# A nanobody against an ArsR family regulator from Aeropyrum

The nanobody covers a surface of the Aeropyrum ArsR family transcriptional regulator formed by a pair of strands, the loop joining them and a neighboring helical patch. All structures and binding outcomes described here come from computation, and none has been measured.

Target sequence: MGSTPDSIAGKEEGIVEEEGVMYVRGYRHIAKVAHALANETRTRIIELLADGPKTLDELSEVLGQSKANISSQIRKLEEIGIVVPRYQPGDRGIRKTVELRARRIVLMLE

Starting nanobody (VHH) sequence: QVQLQESGGGLVQAGGSLRLSCAASGSTGSFDAMGWYRQAPGKQREFVAISEEGETAYAGSVKGRFTISRDNAKNTVYLQMNSLEPEDTAVYYCNVADESDSYWGQGTQVTVSA

Predicted structure:
């Protein structure tokens, strides 16, 4: 029983994340989000991140693609705010990980 | 090639302070995250502190006593260690990371006597 964020409930255009739900209103923002998701590699990345944060090495290995390509795809997802890159301390030192910021996207067509 | 040089270690009495520095050289870029680990004799290397884009985090055992800071123009990270205890005795390692990799310094010895 979640509520729509105040800015989106007031019909302001934008992209707002609250409690793992990304609310998108306005044709430009909807198009931007749709463009970011319209790629099979990026949607597979999102699917893999649903189980928890992953390093670039982990994503590269599972997807069979270079770290450079994975990094480029992550940046495109970061631009719409659906993922968050983080540097986390690990057993073998500081590593860049990526995690989902939102698990649901609500496109508000009205 | 990235080279990291730690300095500022030494011998200090319990309750004392030390300030560690780690300067990066041989790199044309900056690092997204910089931090410190330590390794006491016979123990595994453990996380101490990390600084990333204005945010910091600390291991529980040092929180409130240690402060990490950085000077991005000099590619240098610092660790101010106050209220030192004998259990803080360890080799302290600088660890920095960019998009591709992380890099380690050679370490500086910190010894806290009772």
């Amino acid at each position: 029983m979640g509520s729509t964020p105040d800015s989106i409930a007031g019909k302001e255009e934008g992209i707002v994340e609250e409690e793992g739900v990304m609310y998108v209103r306005g044709y430009r923002h909807i198009a931007k989000v749709a463009h970011a998701l319209a790629n099979e590699t990026r949607t597979r990345i999102i699917e893999l991140l649903a189980d928890g944060p992953k390093t670039l090495d982990e994503l590269s290995e599972v997807l069979g693609q270079s770290k450079a390509n994975i990094s480029s795809q992550i940046r495109k997802l970061e631009e719409i705010g659906i993922v968050v890159p983080r540097y986390q301390p690990g057993d073998r030192g500081i590593r860049k990980t990526v995690e989902l910021r939102a698990r649901r996207i609500v496109l508000m067509l009205e | 090639q990235v080279q990291l040089q730690e300095s500022g270690g030494g011998l200090v009495q319990a309750g004392g302070s030390l300030r560690l520095s780690c300067a990066a050289s041989g790199s044309t870029g900056s690092f997204d995250a910089m931090g410190w680990y330590r390794q006491a004799p016979g123990k595994q290397r453990e996380f101490v502190a990390i600084s990333e884009e204005g945010e910091t985090a600390y291991a529980g055992s040092v929180k409130g006593r240690f402060t990490i800071s950085r000077d991005n123009a000099k590619n240098t990270v610092y660790l101010q260690m106050n209220s030192l205890e004998p259990e803080d005795t360890a080799v302290y390692y600088c660890n920095v990371a960019d998009e591709s990799d992380s890099y380690w310094g050679q370490g500086t010895q910190v010894t806290v006597s009772a």

Numbering is sequential along each chain and follows no antibody scheme. The target's strands carry Tyr87, Pro89, Ile94 and Lys96, its loop carries Gly90, Arg92 and Gly93, and the helical patch includes Lys67, Ser71 and Arg75. At the start, all three CDRs approach target Tyr87, while the binder's framework residues Tyr37, Phe47 and Trp104 meet the loop and adjoining proline.

Each variant is built on and compared with the incumbent, the best design up to that point. Replacements are always in the binder, and residues of the regulator are marked as the target's.

## The strands and the helical patch

Predicted affinity falls sharply with Asp32Gly+Ala33Ile+Ile50Leu, and the starting design stays. In that design, Asp32 hydrogen-bonds to target Tyr87, Ala33 rests against target Tyr87 and Ile94, and Ile50 covers target Pro89 and Ile94. The variant cannot be placed reliably on the target. Crowding at position 33 is plausible, but the three replacements cannot be separated.

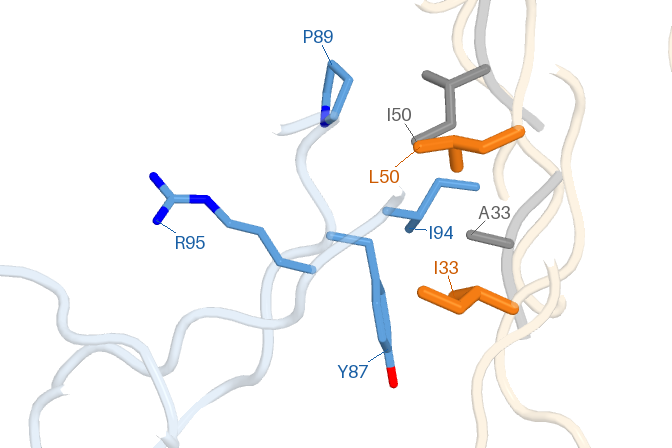
Ile50Leu and Ala33Ile near target Tyr87, Pro89 and Ile94, with old side chains gray, new ones orange and target residues blue. The close-ups each come from a single predicted structure, whose polar contacts are dashed; the discussion ignores those that don't recur across predictions.

With Gly29Ser+Ser100Leu+Ser102Gln, predicted binding is improved, and this variant becomes the incumbent. Leu100 keeps the backbone hydrogen bond to target Lys67 and adds nonpolar contact with that lysine and target Ala68. Gln102, longer than serine, reaches the backbone of target Arg92 and lies against target Gly93. Position 29 stays off the interface. Binder Asp101 gains a salt bridge to target Lys67, while binder Glu52 and Asp98 lose hydrogen bonds to target Tyr87. The benefit may come from a broader CDR3 grip.

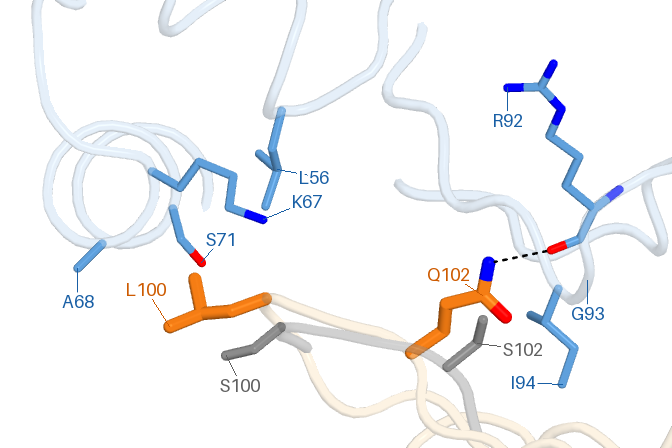
Ser100Leu and Ser102Gln with target Lys67, Ala68, Arg92 and Gly93.

Asn95Tyr+Asp98Gln+Glu99Asp is expected to hurt badly and is discarded. In the incumbent, Asn95 hydrogen-bonds to the backbone of target Ile94, Glu99 forms a salt bridge with target Arg75, and Asp98 only grazes target Tyr87. No dependable binding geometry emerges for the variant. A bulky ring at 95 or a shorter acid at 99 could be responsible.

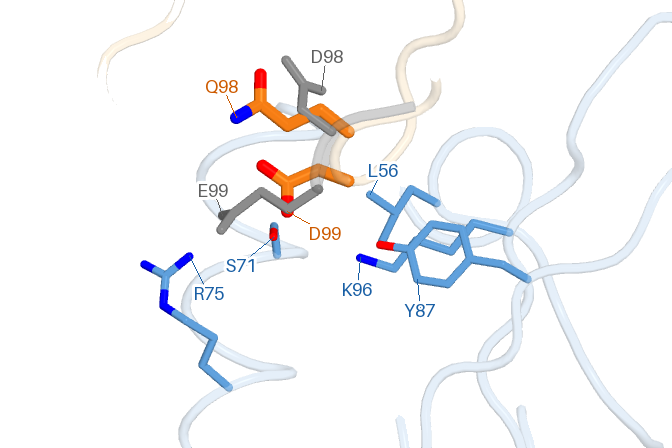
Glu99Asp and Asp98Gln, laid onto the earlier design's pose, near target Ser71, Arg75, Tyr87 and Lys96.

The modelled interface deteriorates with Glu52Gln+Ala97Pro, so neither replacement is kept. Gln52 adds a hydrogen bond to the backbone of target Tyr87, and Pro97 touches target Tyr87 and Ile94 as alanine does. However, binder Ala33 and Ile50 lose contact with target Ile94 and Pro89, respectively, and binder Glu99 loses its backbone bond to target Lys96. Proline may constrain CDR3 unfavorably.

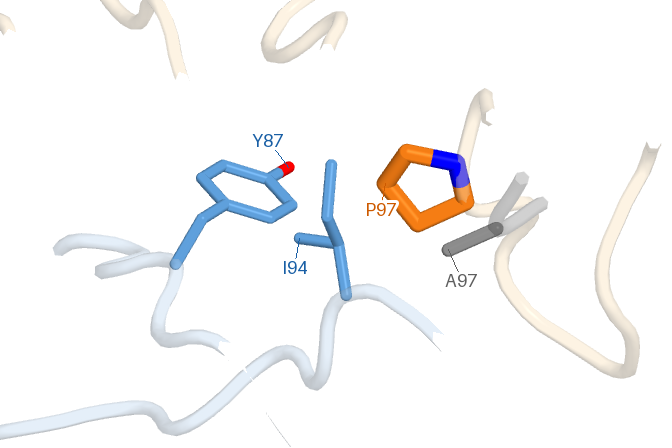
Ala97Pro beside target Tyr87 and Ile94.

Glu99Phe+Asp101Tyr brings a large fall in predicted affinity and is rejected. Phe99 lies against target Ser71, Ile74, Arg75 and Lys96, whereas Tyr101 finds no stable partner. The salt bridges to target Arg75 and Lys67 both disappear, suggesting that aromatic contact is a poor substitute for charge pairing on this basic patch.

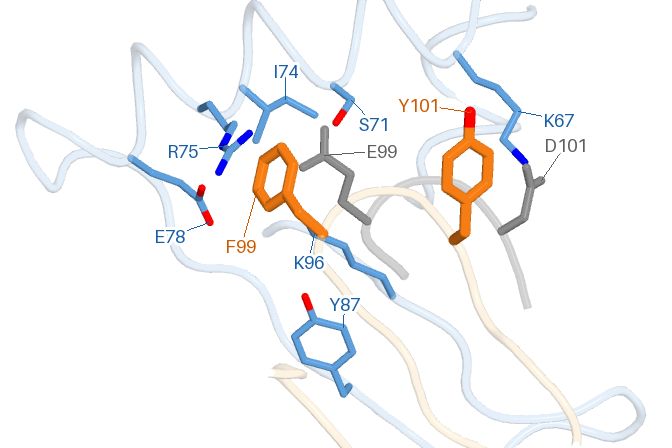
Glu99Phe and Asp101Tyr with target Lys67, Ser71, Ile74, Arg75 and Lys96.

Ser30Gly+Asp32Pro is expected to help and is carried forward. Position 30 makes no lasting contact in either form. Pro32 gives up the aspartate's hydrogen bond to target Tyr87 but stays against that residue. A nonpolar ring may suit the tyrosine, or the pair may favor a useful CDR1 conformation; the contacts alone do not explain the gain.

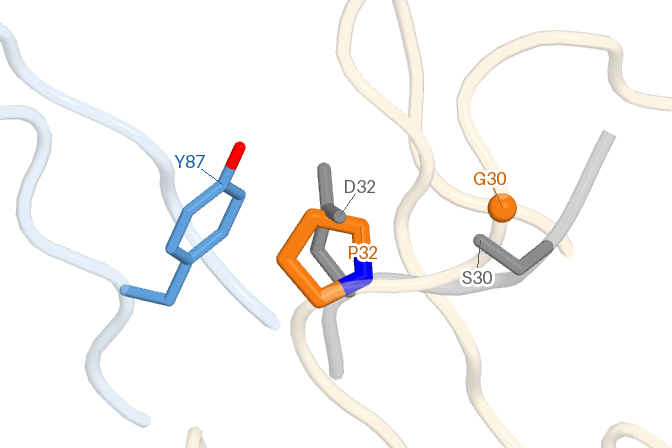
Asp32Pro and Ser30Gly with target Tyr87.

Predicted binding is greatly reduced by Glu52Asp+Glu99Trp, leaving the incumbent in place. Asp52 still touches target Tyr87. Trp99 reaches target Glu78 and Pro85 and forms backbone hydrogen bonds with target Ser71 and Lys96, but cannot pair with target Arg75. The missing charge is a likely cause, although the shorter residue at 52 may contribute.

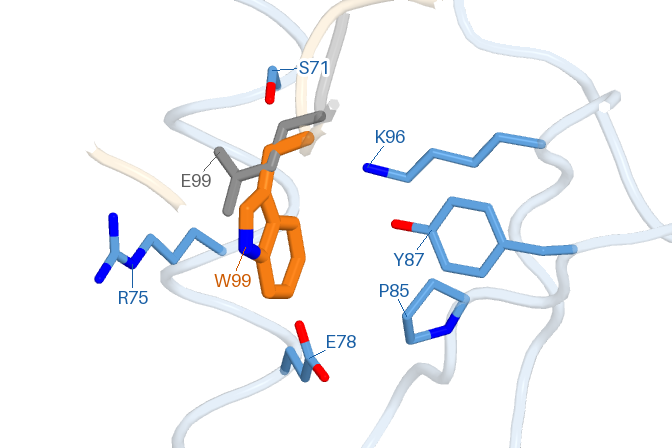
Glu99Trp among target Ser71, Arg75, Glu78, Pro85 and Lys96.

## CDR3 along the target's strands and loop

Val96Ile alone makes the modelled interface deteriorate severely and is dropped. Valine only brushes target Ile94, and isoleucine has no persistent target contact. Binder Asp98 and Glu99 acquire new polar interactions, but binder Pro32, Ala33 and Ile50 lose contact with target Tyr87, Ile94 and Gln88, respectively. The added methylene probably acts indirectly, changing how the CDRs sit together.

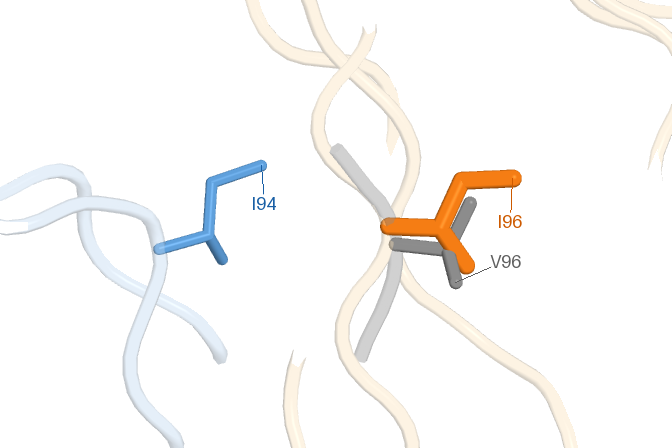
Val96Ile near target Ile94.

Predicted affinity falls with Asn95Gln, and asparagine is retained. Glutamine preserves the hydrogen bond to the backbone of target Ile94 and also touches target Gly93. Yet binder Ala97 loses target Ile94, and binder Gln102 shifts toward that residue, giving up target Arg92 and Gly93. The longer amide appears to displace its neighbors.

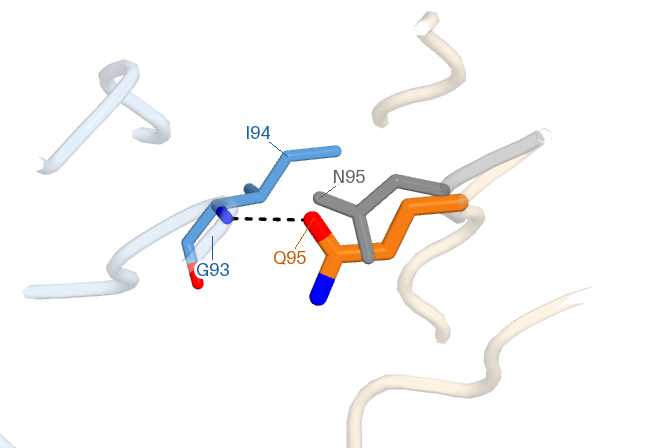
Asn95Gln with target Gly93 and Ile94.

For Asn95Trp+Leu100Ile+Asp101Glu, predicted binding is strongly reduced, and the incumbent stands. The altered positions normally hold target Ile94 and Lys67, but this variant yields no trustworthy complex. Given the cost of even glutamine at 95, tryptophan is the leading suspect.

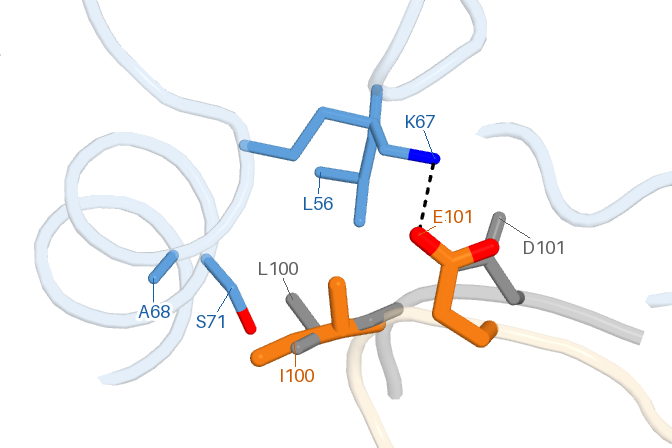
Leu100Ile and Asp101Glu near target Leu56, Lys67, Ala68 and Ser71.

Ser29Arg+Asn95Arg is likewise expected to hurt greatly and is not kept. Its placement on the target is uncertain. Because Ser29 has no lasting target contact, the likelier cause is the long, charged arginine at 95, where a small neutral amide meets the backbone of target Ile94.

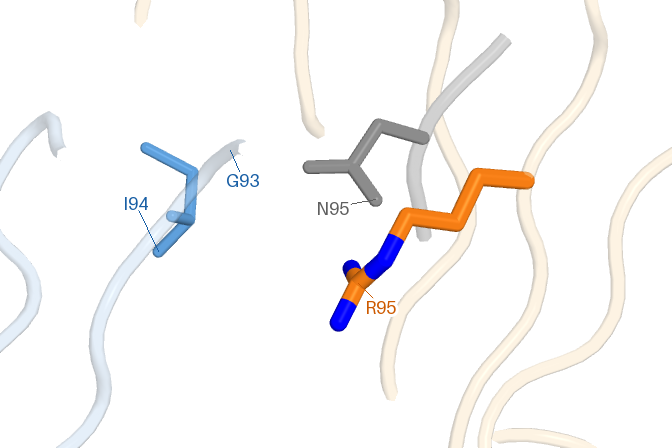
Asn95Arg beside target Gly93 and Ile94.

Predicted affinity drops steeply with Asn95Lys+Asp98Asn+Leu100Asn, which is also set aside. Again no reliable complex forms, so the fate of the bonds to target Ile94 and Lys67 cannot be read. The result fits a lack of room at 95, without clearing the other two replacements.

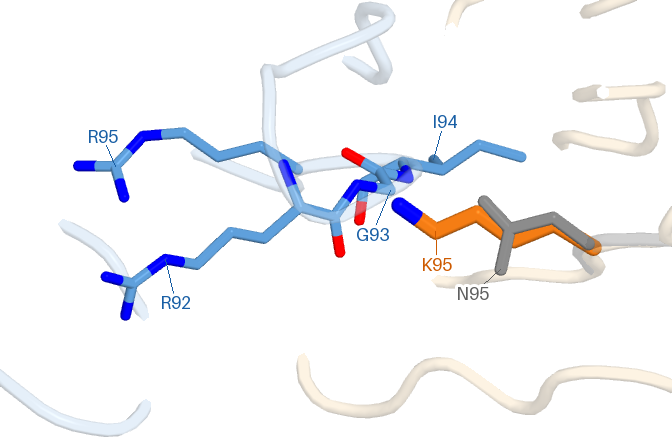
Asn95Lys, laid onto the earlier design's pose, near target Arg92, Gly93, Ile94 and Arg95.

Asp98Val reduces predicted binding and is not adopted. Aspartate makes only glancing contact with target Tyr87, and valine makes none that persists. Binder Glu52 regains a hydrogen bond to the backbone of target Tyr87, but binder Glu99 loses its backbone bond to target Lys96. Asp98 may therefore help shape CDR3 for its neighbor.

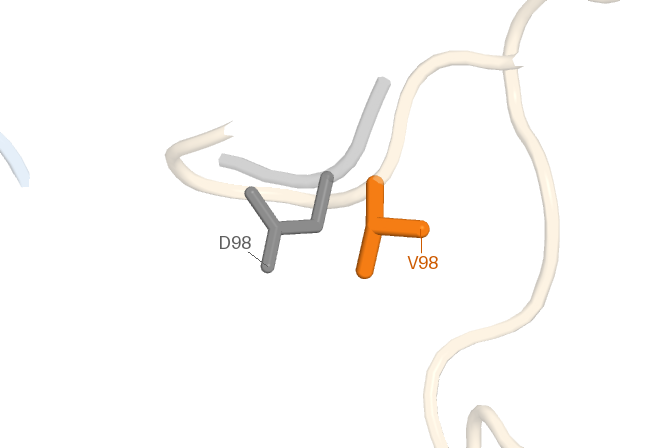
Asp98Val, with no target residue close enough to be drawn.

## Around target Tyr87 and Lys67

With Glu52Arg the modelled interface deteriorates, and the incumbent is unchanged. Arginine stays against target Tyr87 and adds a hydrogen bond to its backbone, but binder Pro32 loses that tyrosine and binder Ile50 loses target Gln88. As in the Gln52 variant, this extra bond brings no net benefit, perhaps because the long side chain disturbs nearby packing.

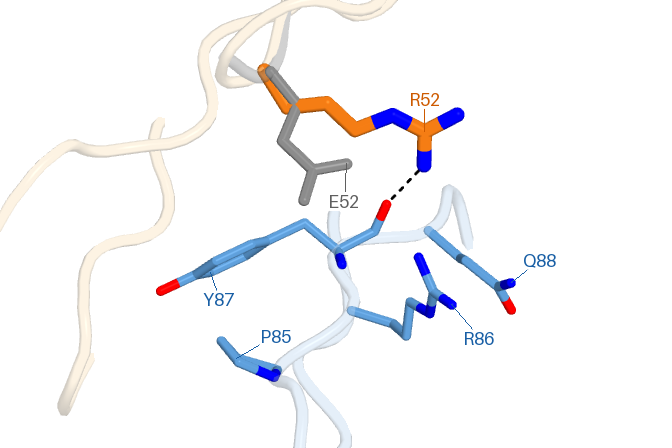
Glu52Arg with target Pro85, Arg86, Tyr87 and Gln88.

Predicted binding is essentially unchanged by Asp101Glu, so aspartate stays. Either acid forms the salt bridge with the flexible side chain of target Lys67, suggesting that charge matters more than length here. This also makes Glu101 an unlikely cause of the loss in the earlier Trp95 variant.

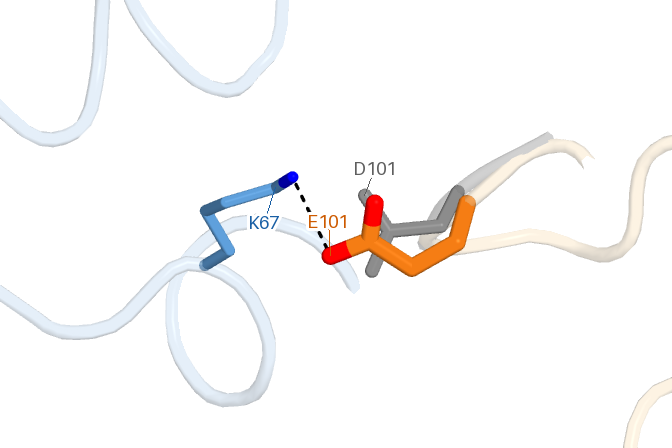
Asp101Glu with target Lys67.

Predicted affinity rises with Glu52Val, which becomes the new incumbent. Valine keeps the contact with target Tyr87, although binder Ile50 loses target Gln88. The glutamate has no salt bridge or hydrogen bond to the target in the preceding design, so a compact nonpolar side chain may supply the same packing without the cost of shielding a charge from water.

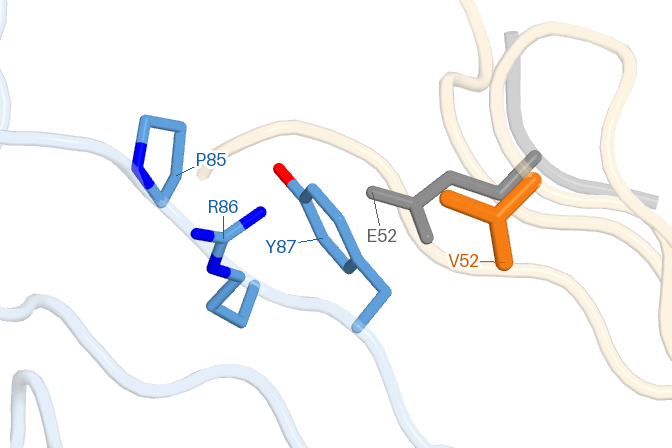
Glu52Val beside target Pro85, Arg86 and Tyr87.

## Around target Ile94 and the helical patch

Gly35Met+Asp101Val is expected to hurt substantially and is rejected. Where glycine scarcely reaches target Ile94, methionine contacts target Pro89, Gly93 and Ile94, but binder Ile50 trades target Ile94 for Gln88. Val101 loses the salt bridge to target Lys67 and gains nothing in return. Crowding, lost charge or both could account for the result.

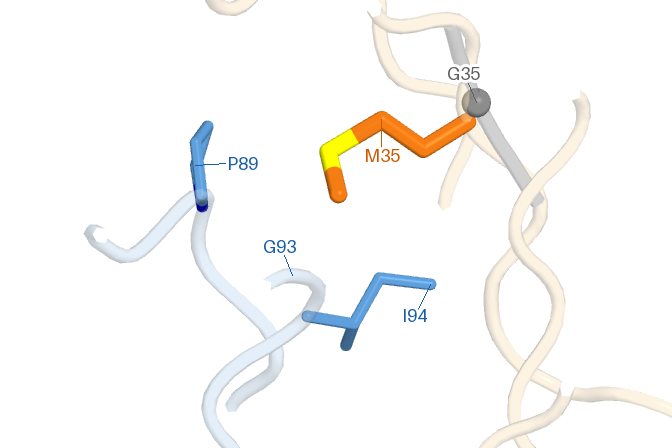
Gly35Met with target Pro89, Gly93 and Ile94.

The modelled interface deteriorates markedly with Gly35Phe+Glu99Ile, and neither is retained. Phe35 contacts target Gln88, Pro89 and Ile94, while binder Ala33 and Ile50 both lose target Ile94. Ile99 meets target Leu56 and Val98 but lacks the glutamate's salt bridge to target Arg75 and hydrogen bond to target Ser71. New backbone bonds from CDR3 apparently do not compensate.

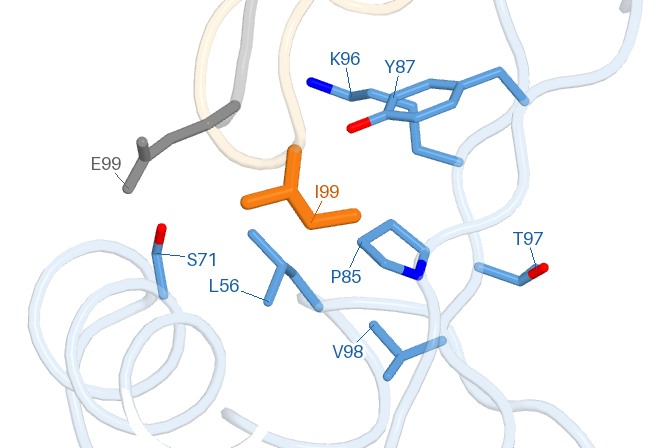
Glu99Ile among target Leu56, Ser71, Tyr87, Lys96 and Val98.

Predicted binding is reduced with Ser29Gly+Leu100Phe+Gln102Ser, and the incumbent remains. Position 29 is again off the interface. Leu100 only skims the helical patch in this incumbent, whereas Phe100 rests against target Lys67, Ala68 and Ser71 and forms a backbone bond to the lysine. Ser102, however, loses target Arg92 and Gly93. This points to the value of Gln102, though no variant isolates it.

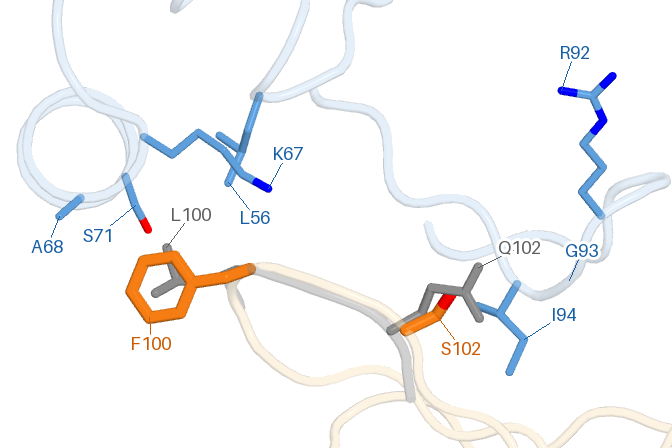
Leu100Phe and Gln102Ser with target Lys67, Ala68, Ser71, Arg92 and Gly93.

## The interface as a whole

The best design carries Gly29Ser+Ser30Gly+Asp32Pro+Glu52Val+Ser100Leu+Ser102Gln. Its predicted binding is greatly improved over the start, and its interface is modelled with confidence.

Final nanobody sequence: QVQLQESGGGLVQAGGSLRLSCAASGSTSGFPAMGWYRQAPGKQREFVAISVEGETAYAGSVKGRFTISRDNAKNTVYLQMNSLEPEDTAVYYCNVADELDQYWGQGTQVTVSA

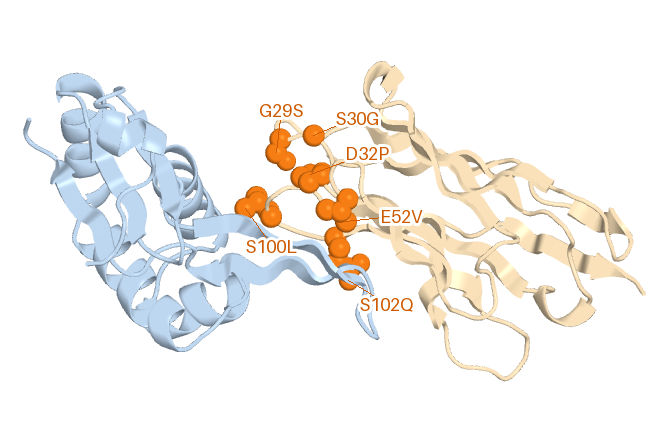
The whole final complex, with the target pale blue, the binder pale orange and side chains that differ from the start shown as orange spheres.

The predictions favor compact, nonpolar side chains over the target's strands: binder Pro32, Ala33, Val52 and Ala97 around target Tyr87, with binder Phe47 and Ile50 covering target Pro89. At target Ile94, which the two alanines and Ile50 also touch, they favor the short amide of binder Asn95. The target's loop offers backbone hydrogen bonds to binder Tyr37 and Gln102, and a surface at Gly93 for binder Trp104. On the helical patch, the preference is for acids: glutamate at binder position 99 for target Arg75 and Ser71, and either aspartate or glutamate at 101 for target Lys67.

The predictions disfavor enlarging binder Asn95 or Val96, placing arginine at 52, and replacing Asp98 with valine, even though positions 96 and 98 hardly reach the target. Bulk at 35 and loss of the acid at 99 or 101 also look unfavorable, though these are seen only alongside other replacements. Throughout, added contacts tend not to pay when they come at the expense of the salt bridges or the close fit around target Tyr87 and Ile94.